Student: Which surface of the target does this binder cover?

Tutor: The target is an acyl-CoA thioester hydrolase from Bacteroidota. The 75-residue minibinder lays its strands across the target's C-terminal helix and reaches the neighbouring loops.

Student: The target sequence is: MNKELQSLHTVRFSDCDLFGHLNNARYLDYFLNAREDHLRNHYEMDLSTYYQQGVGWVVGSHEINYIKPAKYNEQICIKSSLIKASEQYLLVELQMLDAGQSAIKAVMWTRFIPVDVKTGRRANHSTSFMEFAKSIELENTFADGTIKERIVRLLTERKISLNA

The starting binder is: NIFILIEIDLKTGKITIKYVDDEDDDYDPPENEPAVVREGDRISIYIMIRPDSTPAETIEVFRRAAEKALELAND

How are its variants judged?

Tutor: All structures and binding effects here are computed, not measured. Each round compares one binder mutation with the baseline, the best design so far.

Student: How would Tyr46Val change the interaction with the target?

Tutor: It would weaken it, by prediction, so Tyr46 stays. From the fourth strand, the ring lies against target Arg153, Thr156 and Glu157, with a hydrogen bond to Glu157. Valine touches target Val152 but falls short of Glu157, and the binder shifts. It probably covers too little of the helix.

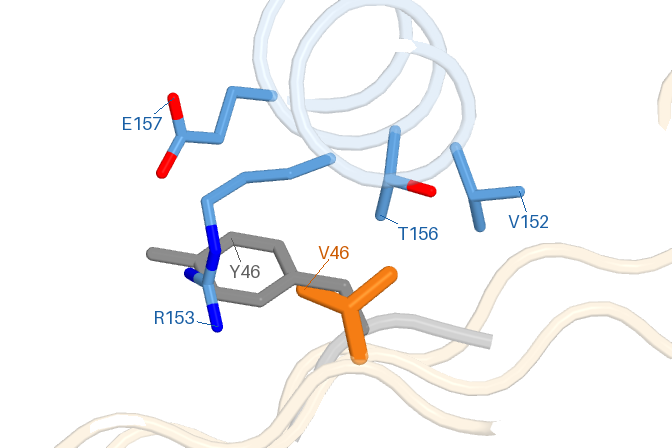
Tyr46Val, with the old side chain gray, the new one orange, and target Val152, Arg153, Thr156 and Glu157 blue. Throughout, dashed lines are the polar contacts of just the one model drawn; the discussion ignores those that don't recur across predictions.

Student: What does Tyr27Asp do to affinity?

Tutor: It is predicted to leave it alone. This loop tyrosine rests on target Ile67 and Lys68. Aspartate keeps the Ile67 contact and forms a salt bridge with Lys68, which may offset losing the ring.

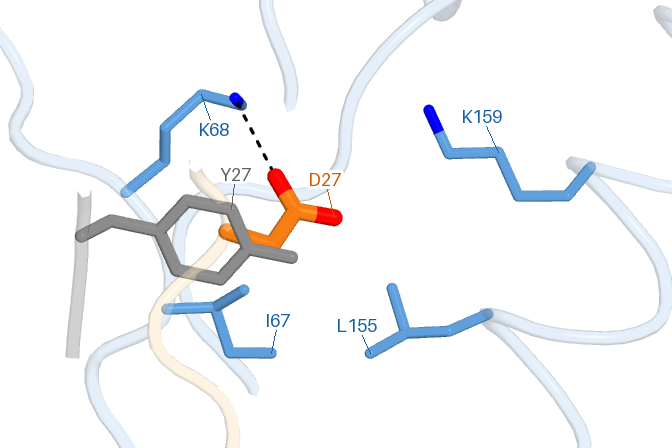
Tyr27Asp near target Ile67, Lys68, Leu155 and Lys159, with the old binder overlaid on the new pose.

Student: True or false: Ala35Ser strengthens binding.

Tutor: False; modelled binding is essentially unchanged. On the third strand, either residue sits against target Glu149, so serine seems small enough to fit without adding anything useful.

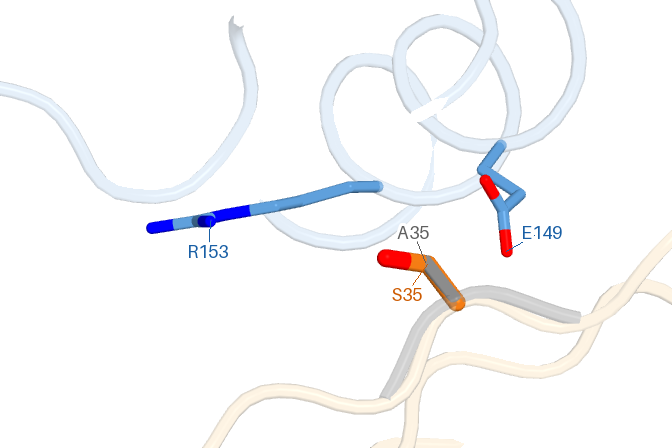
Ala35Ser beside target Glu149 and Arg153.

Student: Does Glu39Met leave binding unchanged?

Tutor: No, predicted binding drops sharply. Glu39, also on the third strand, touches target Thr141, while the methionine variant has no reliable placement on the target. This spot may need a polar or acidic group, though that contact hardly explains so large a loss.

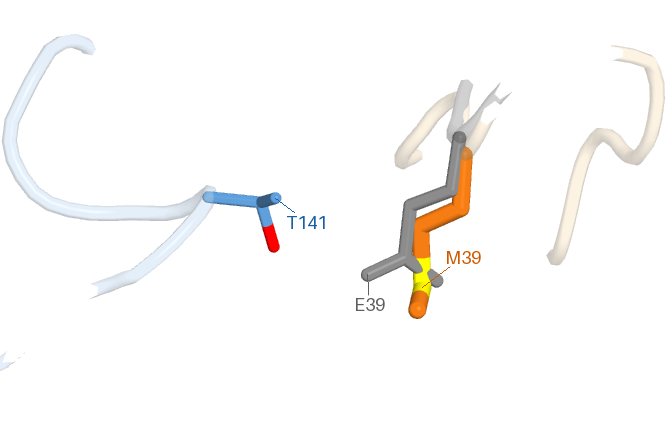
Glu39Met near target Thr141, with the variant overlaid on the earlier design's pose.

Student: Predict the direction in which Asp24Trp shifts affinity.

Tutor: Neither direction; expected affinity holds steady. The loop aspartate only grazes target Lys68 and Lys159. Tryptophan settles against Lys68, but binder Tyr27 loses target Ile67, so gains and losses may cancel.

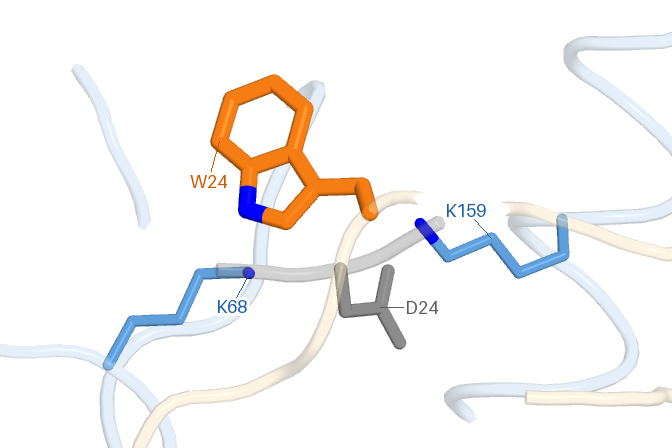
Asp24Trp with target Lys68 and Lys159.

Student: How would Asp25Tyr change the interaction?

Tutor: It likely wouldn't, according to the prediction. Neither residue makes a lasting target contact from this loop position.

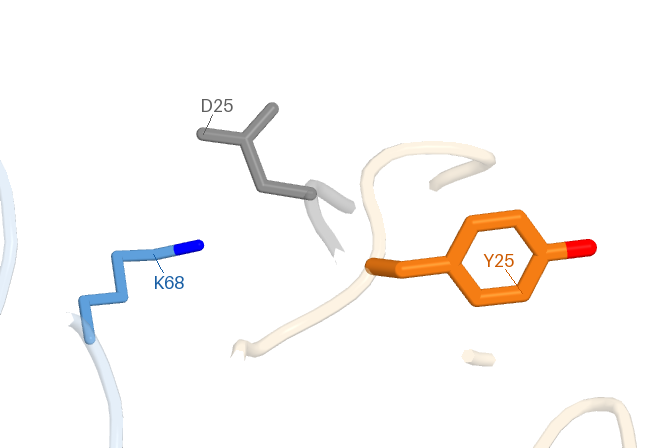
Asp25Tyr near target Lys68.

Student: What does Ala35Lys do to affinity?

Tutor: It greatly reduces predicted affinity. Alanine fits against target Glu149, whereas with lysine no dependable bound arrangement emerges. Opposite charges could attract, but there is probably room only for something small, like alanine or serine.

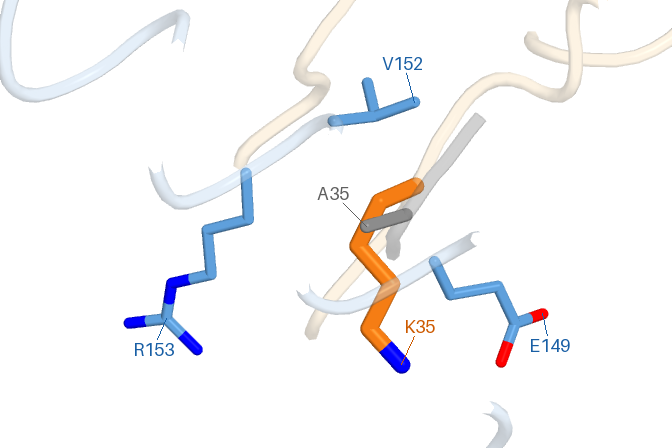
Ala35Lys with target Glu149, Val152 and Arg153.

Student: True or false: Tyr27Val strengthens binding.

Tutor: False; computed binding is about the same. Valine keeps target Ile67 and gives up Lys68, suggesting that the ring is dispensable. The starting design remains the baseline.

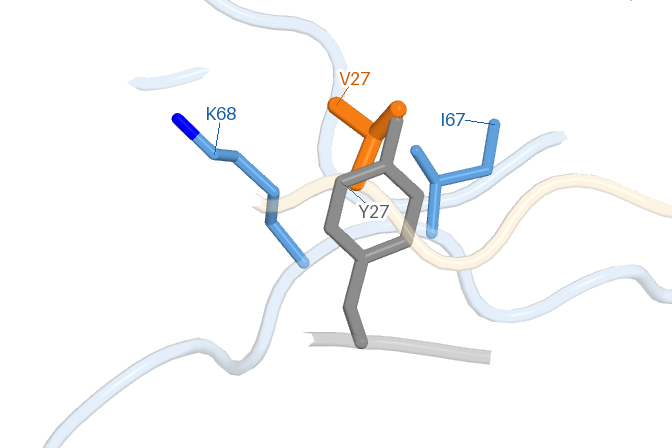
Tyr27Val near target Ile67 and Lys68, with the old binder overlaid on the new pose.

Student: Does Val37Tyr leave binding unchanged?

Tutor: No, predicted binding goes up, and Tyr37 joins the baseline. On the third strand, valine touches target Thr141 and Arg153. Tyrosine keeps both and also reaches Phe142. Its larger ring plausibly fills the space between the target's loop and helix better.

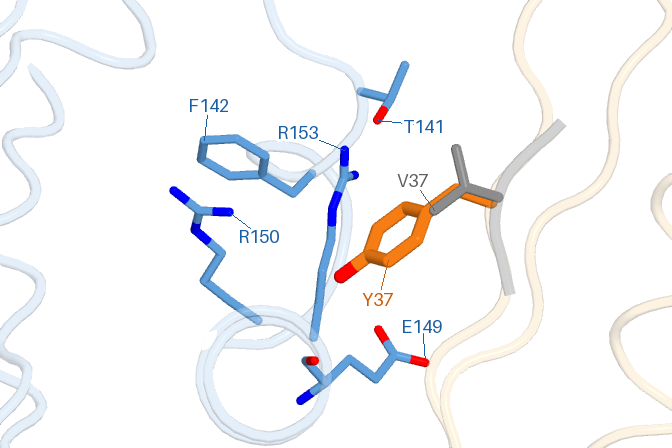
Val37Tyr among target Thr141, Phe142, Glu149, Arg150 and Arg153.

Student: In which direction does Met48Ile shift affinity?

Tutor: Upward; affinity is expected to rise, and Ile48 is carried forward. In the baseline, this fourth-strand methionine only brushes target Val152 and Leu155. Isoleucine nestles against both, and its stiffer, branched shape probably suits that hydrophobic patch. Elsewhere, binder Ala35 gains contact with target Val152, and binder Glu39 forms a salt bridge with target Arg153.

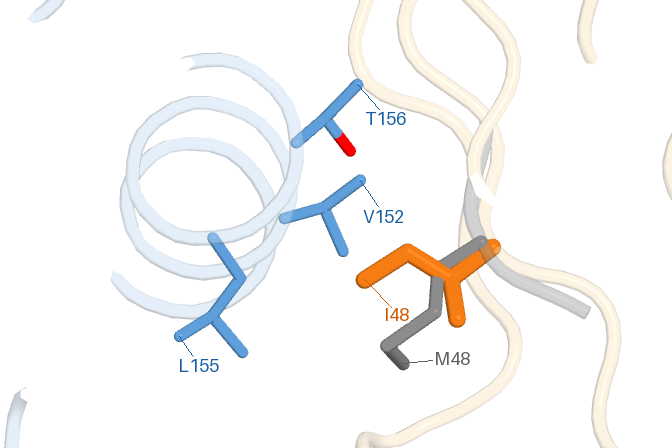
Met48Ile with target Val152, Leu155 and Thr156.

Student: How would Tyr46Phe change the interaction?

Tutor: No real change is predicted, so Tyr46 stays. Phenylalanine loses the hydrogen bond to target Glu157 but still covers Val152, Arg153, Thr156 and Glu157. Taken with the valine result, this suggests that the ring matters more than the hydroxyl.

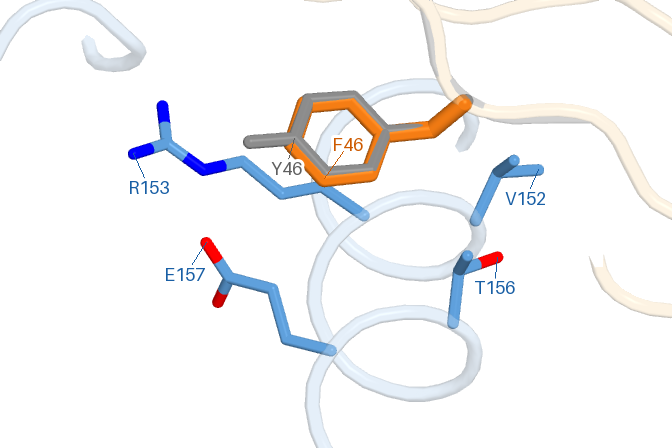
Tyr46Phe with target Val152, Arg153, Thr156 and Glu157.

Student: What does Asp22Met do to affinity?

Tutor: It leaves modelled affinity where it is. This second-strand position trades a salt bridge with target Lys159 for nonpolar contact with it. Lysine has both a charged tip and a hydrocarbon stem, so either partner may serve.

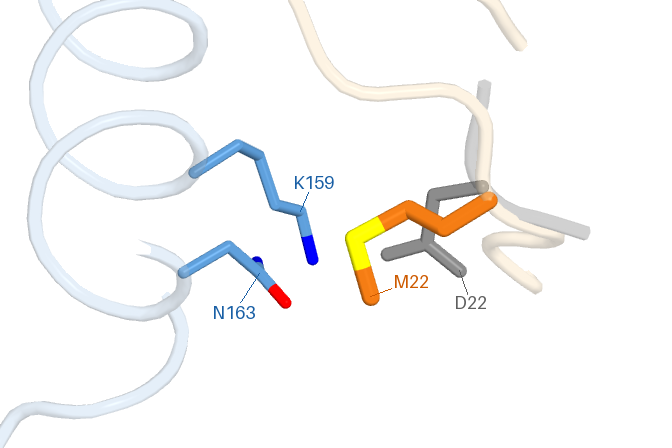
Asp22Met near target Lys159 and Asn163.

Student: True or false: Ile4Leu strengthens binding.

Tutor: False; predicted binding hardly moves. On the first strand, these similar side chains both only skim target Thr156.

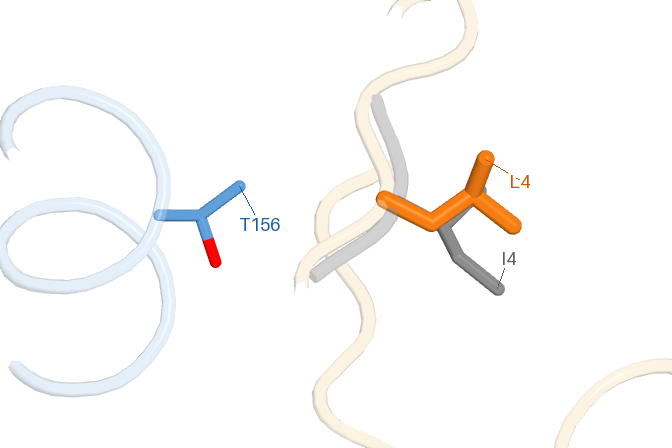
Ile4Leu near target Thr156.

Student: On the current baseline, does Ala35Lys leave binding unchanged?

Tutor: No, computed binding again falls steeply. Lysine touches target Glu149 and Val152 as alanine does, but binder Tyr37 loses target Thr141 and Phe142, along with its hydrogen bond to the Glu149 backbone. The long side chain seems to crowd its neighbour out of place.

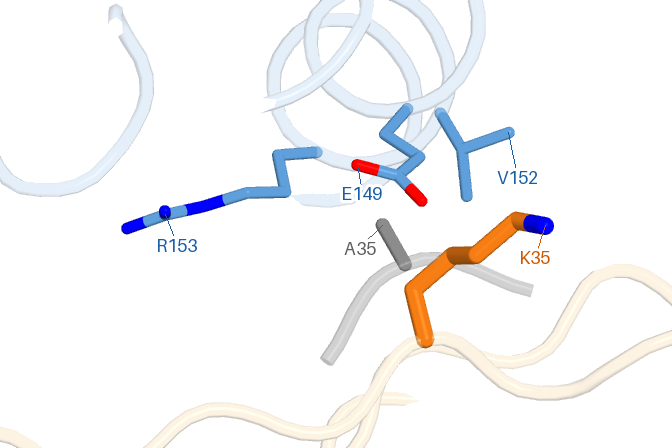
Ala35Lys beside target Glu149, Val152 and Arg153.

Student: Predict which way Tyr37Glu shifts affinity.

Tutor: Downward; expected affinity drops, so Tyr37 stays. Glutamate hydrogen-bonds to target Thr141 and forms a salt bridge with Arg153, but binder Glu39 loses those same interactions. The ring's contact with target Phe142 and the bond to the Glu149 backbone also go, so the exchange looks like a net loss.

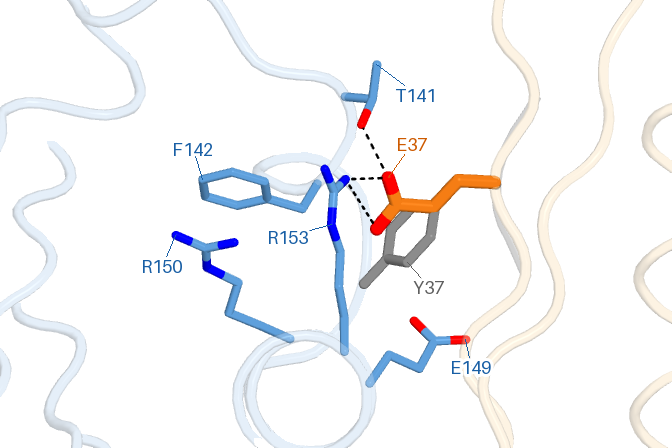
Tyr37Glu among target Thr141, Phe142, Glu149, Arg150 and Arg153.

Student: How would Ile48Glu change the interaction?

Tutor: It would weaken the modelled interaction. Glutamate scarcely reaches target Val152 and Leu155, where isoleucine sits snugly. A charge is probably also costly beside nonpolar residues that offer it no partner.

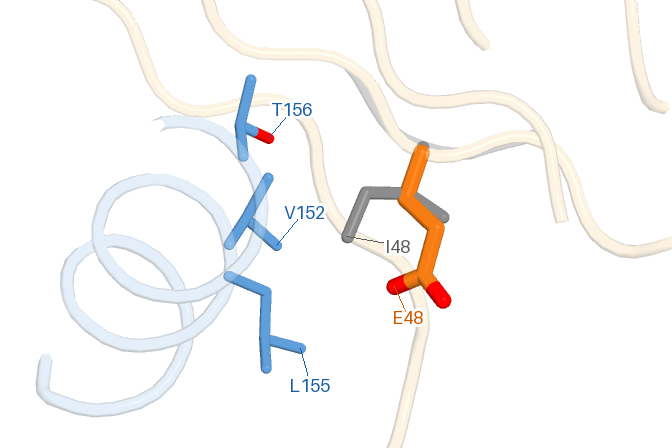
Ile48Glu with target Val152, Leu155 and Thr156.

Student: What does Phe3Tyr do to affinity?

Tutor: It raises predicted affinity, and Tyr3 enters the baseline. From the first strand, both rings lie on target Leu155, Thr156 and Lys159, so the local contacts don't explain the gain. Changes elsewhere may contribute: binder Leu5 regains contact with target Ile160, and binder Asp26 forms a salt bridge with target Lys68.

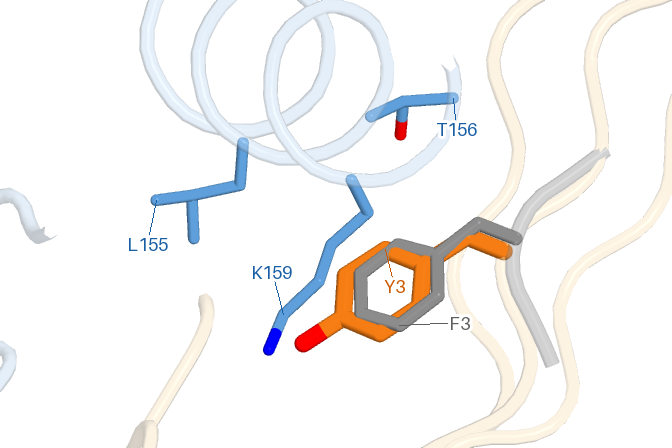
Phe3Tyr with target Leu155, Thr156 and Lys159.

Student: True or false: Ile47Trp strengthens binding.

Tutor: False; computed binding gets weaker. Either residue at this fourth-strand position has only marginal contact with target Val152 and Thr156. However, binder Asp25 loses its salt bridge to target Lys159, and binder Asp26 and Tyr27 no longer rest on target Lys68. The extra bulk may disturb the fit indirectly.

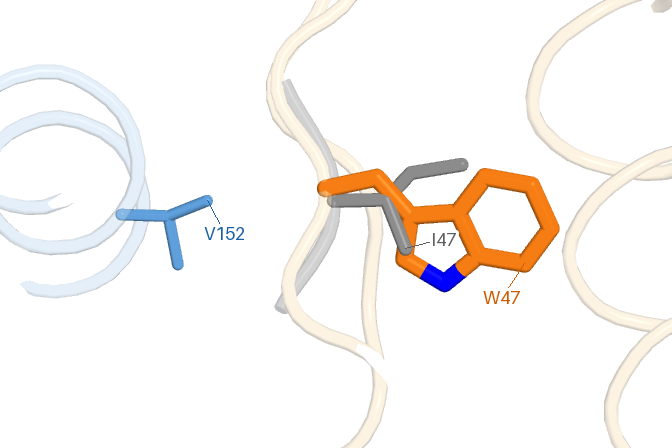
Ile47Trp near target Val152.

Student: Does Tyr27Leu leave binding unchanged?

Tutor: Yes, the prediction is about the same, so Tyr27 stays. Here tyrosine touches target Ile67, Lys68, Ala103, Leu155 and Lys159 and hydrogen-bonds to the Ile104 backbone. Leucine keeps only Ile67 and Lys68, so the other contacts apparently add little.

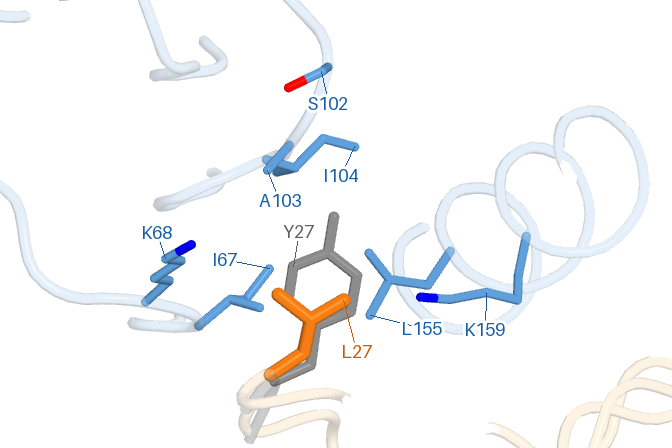
Tyr27Leu among target Ile67, Lys68, Ala103, Ile104, Leu155 and Lys159.

Student: Which design ranks best overall?

Tutor: The one carrying Phe3Tyr/Val37Tyr/Met48Ile, which is predicted to bind far better than the start, with a confidently modelled interface. Its sequence is: NIYILIEIDLKTGKITIKYVDDEDDDYDPPENEPAVYREGDRISIYIIIRPDSTPAETIEVFRRAAEKALELAND

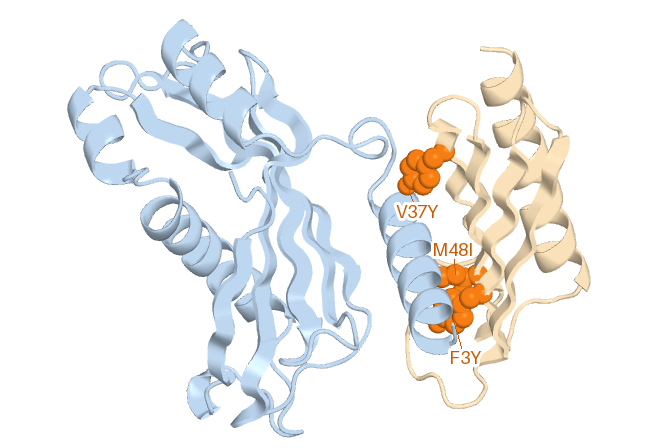
The whole final complex, with the target pale blue, the binder pale orange and the Phe3Tyr/Val37Tyr/Met48Ile side chains as orange spheres.

Student: So what does this target want from a binder?

Tutor: The predictions favor aromatic and hydrophobic side chains along the target's helix. On the binder, that means tyrosine at 3 over target Leu155, Thr156 and Lys159, tyrosine at 37 reaching target Phe142, an aromatic ring at 46 across target Arg153 and Thr156, and isoleucine at 48 against target Val152 and Leu155. They also favor a small residue at binder position 35 and keeping Glu39 beside target Thr141 and Arg153, although methionine is its only comparison.

Binder positions 4, 22, 24, 25 and 27 tolerate the substitutions tried, without a predicted gain. The changes to avoid are lysine at 35 and methionine at 39 above all, then glutamate at 37 or 48, valine at 46 and tryptophan at 47.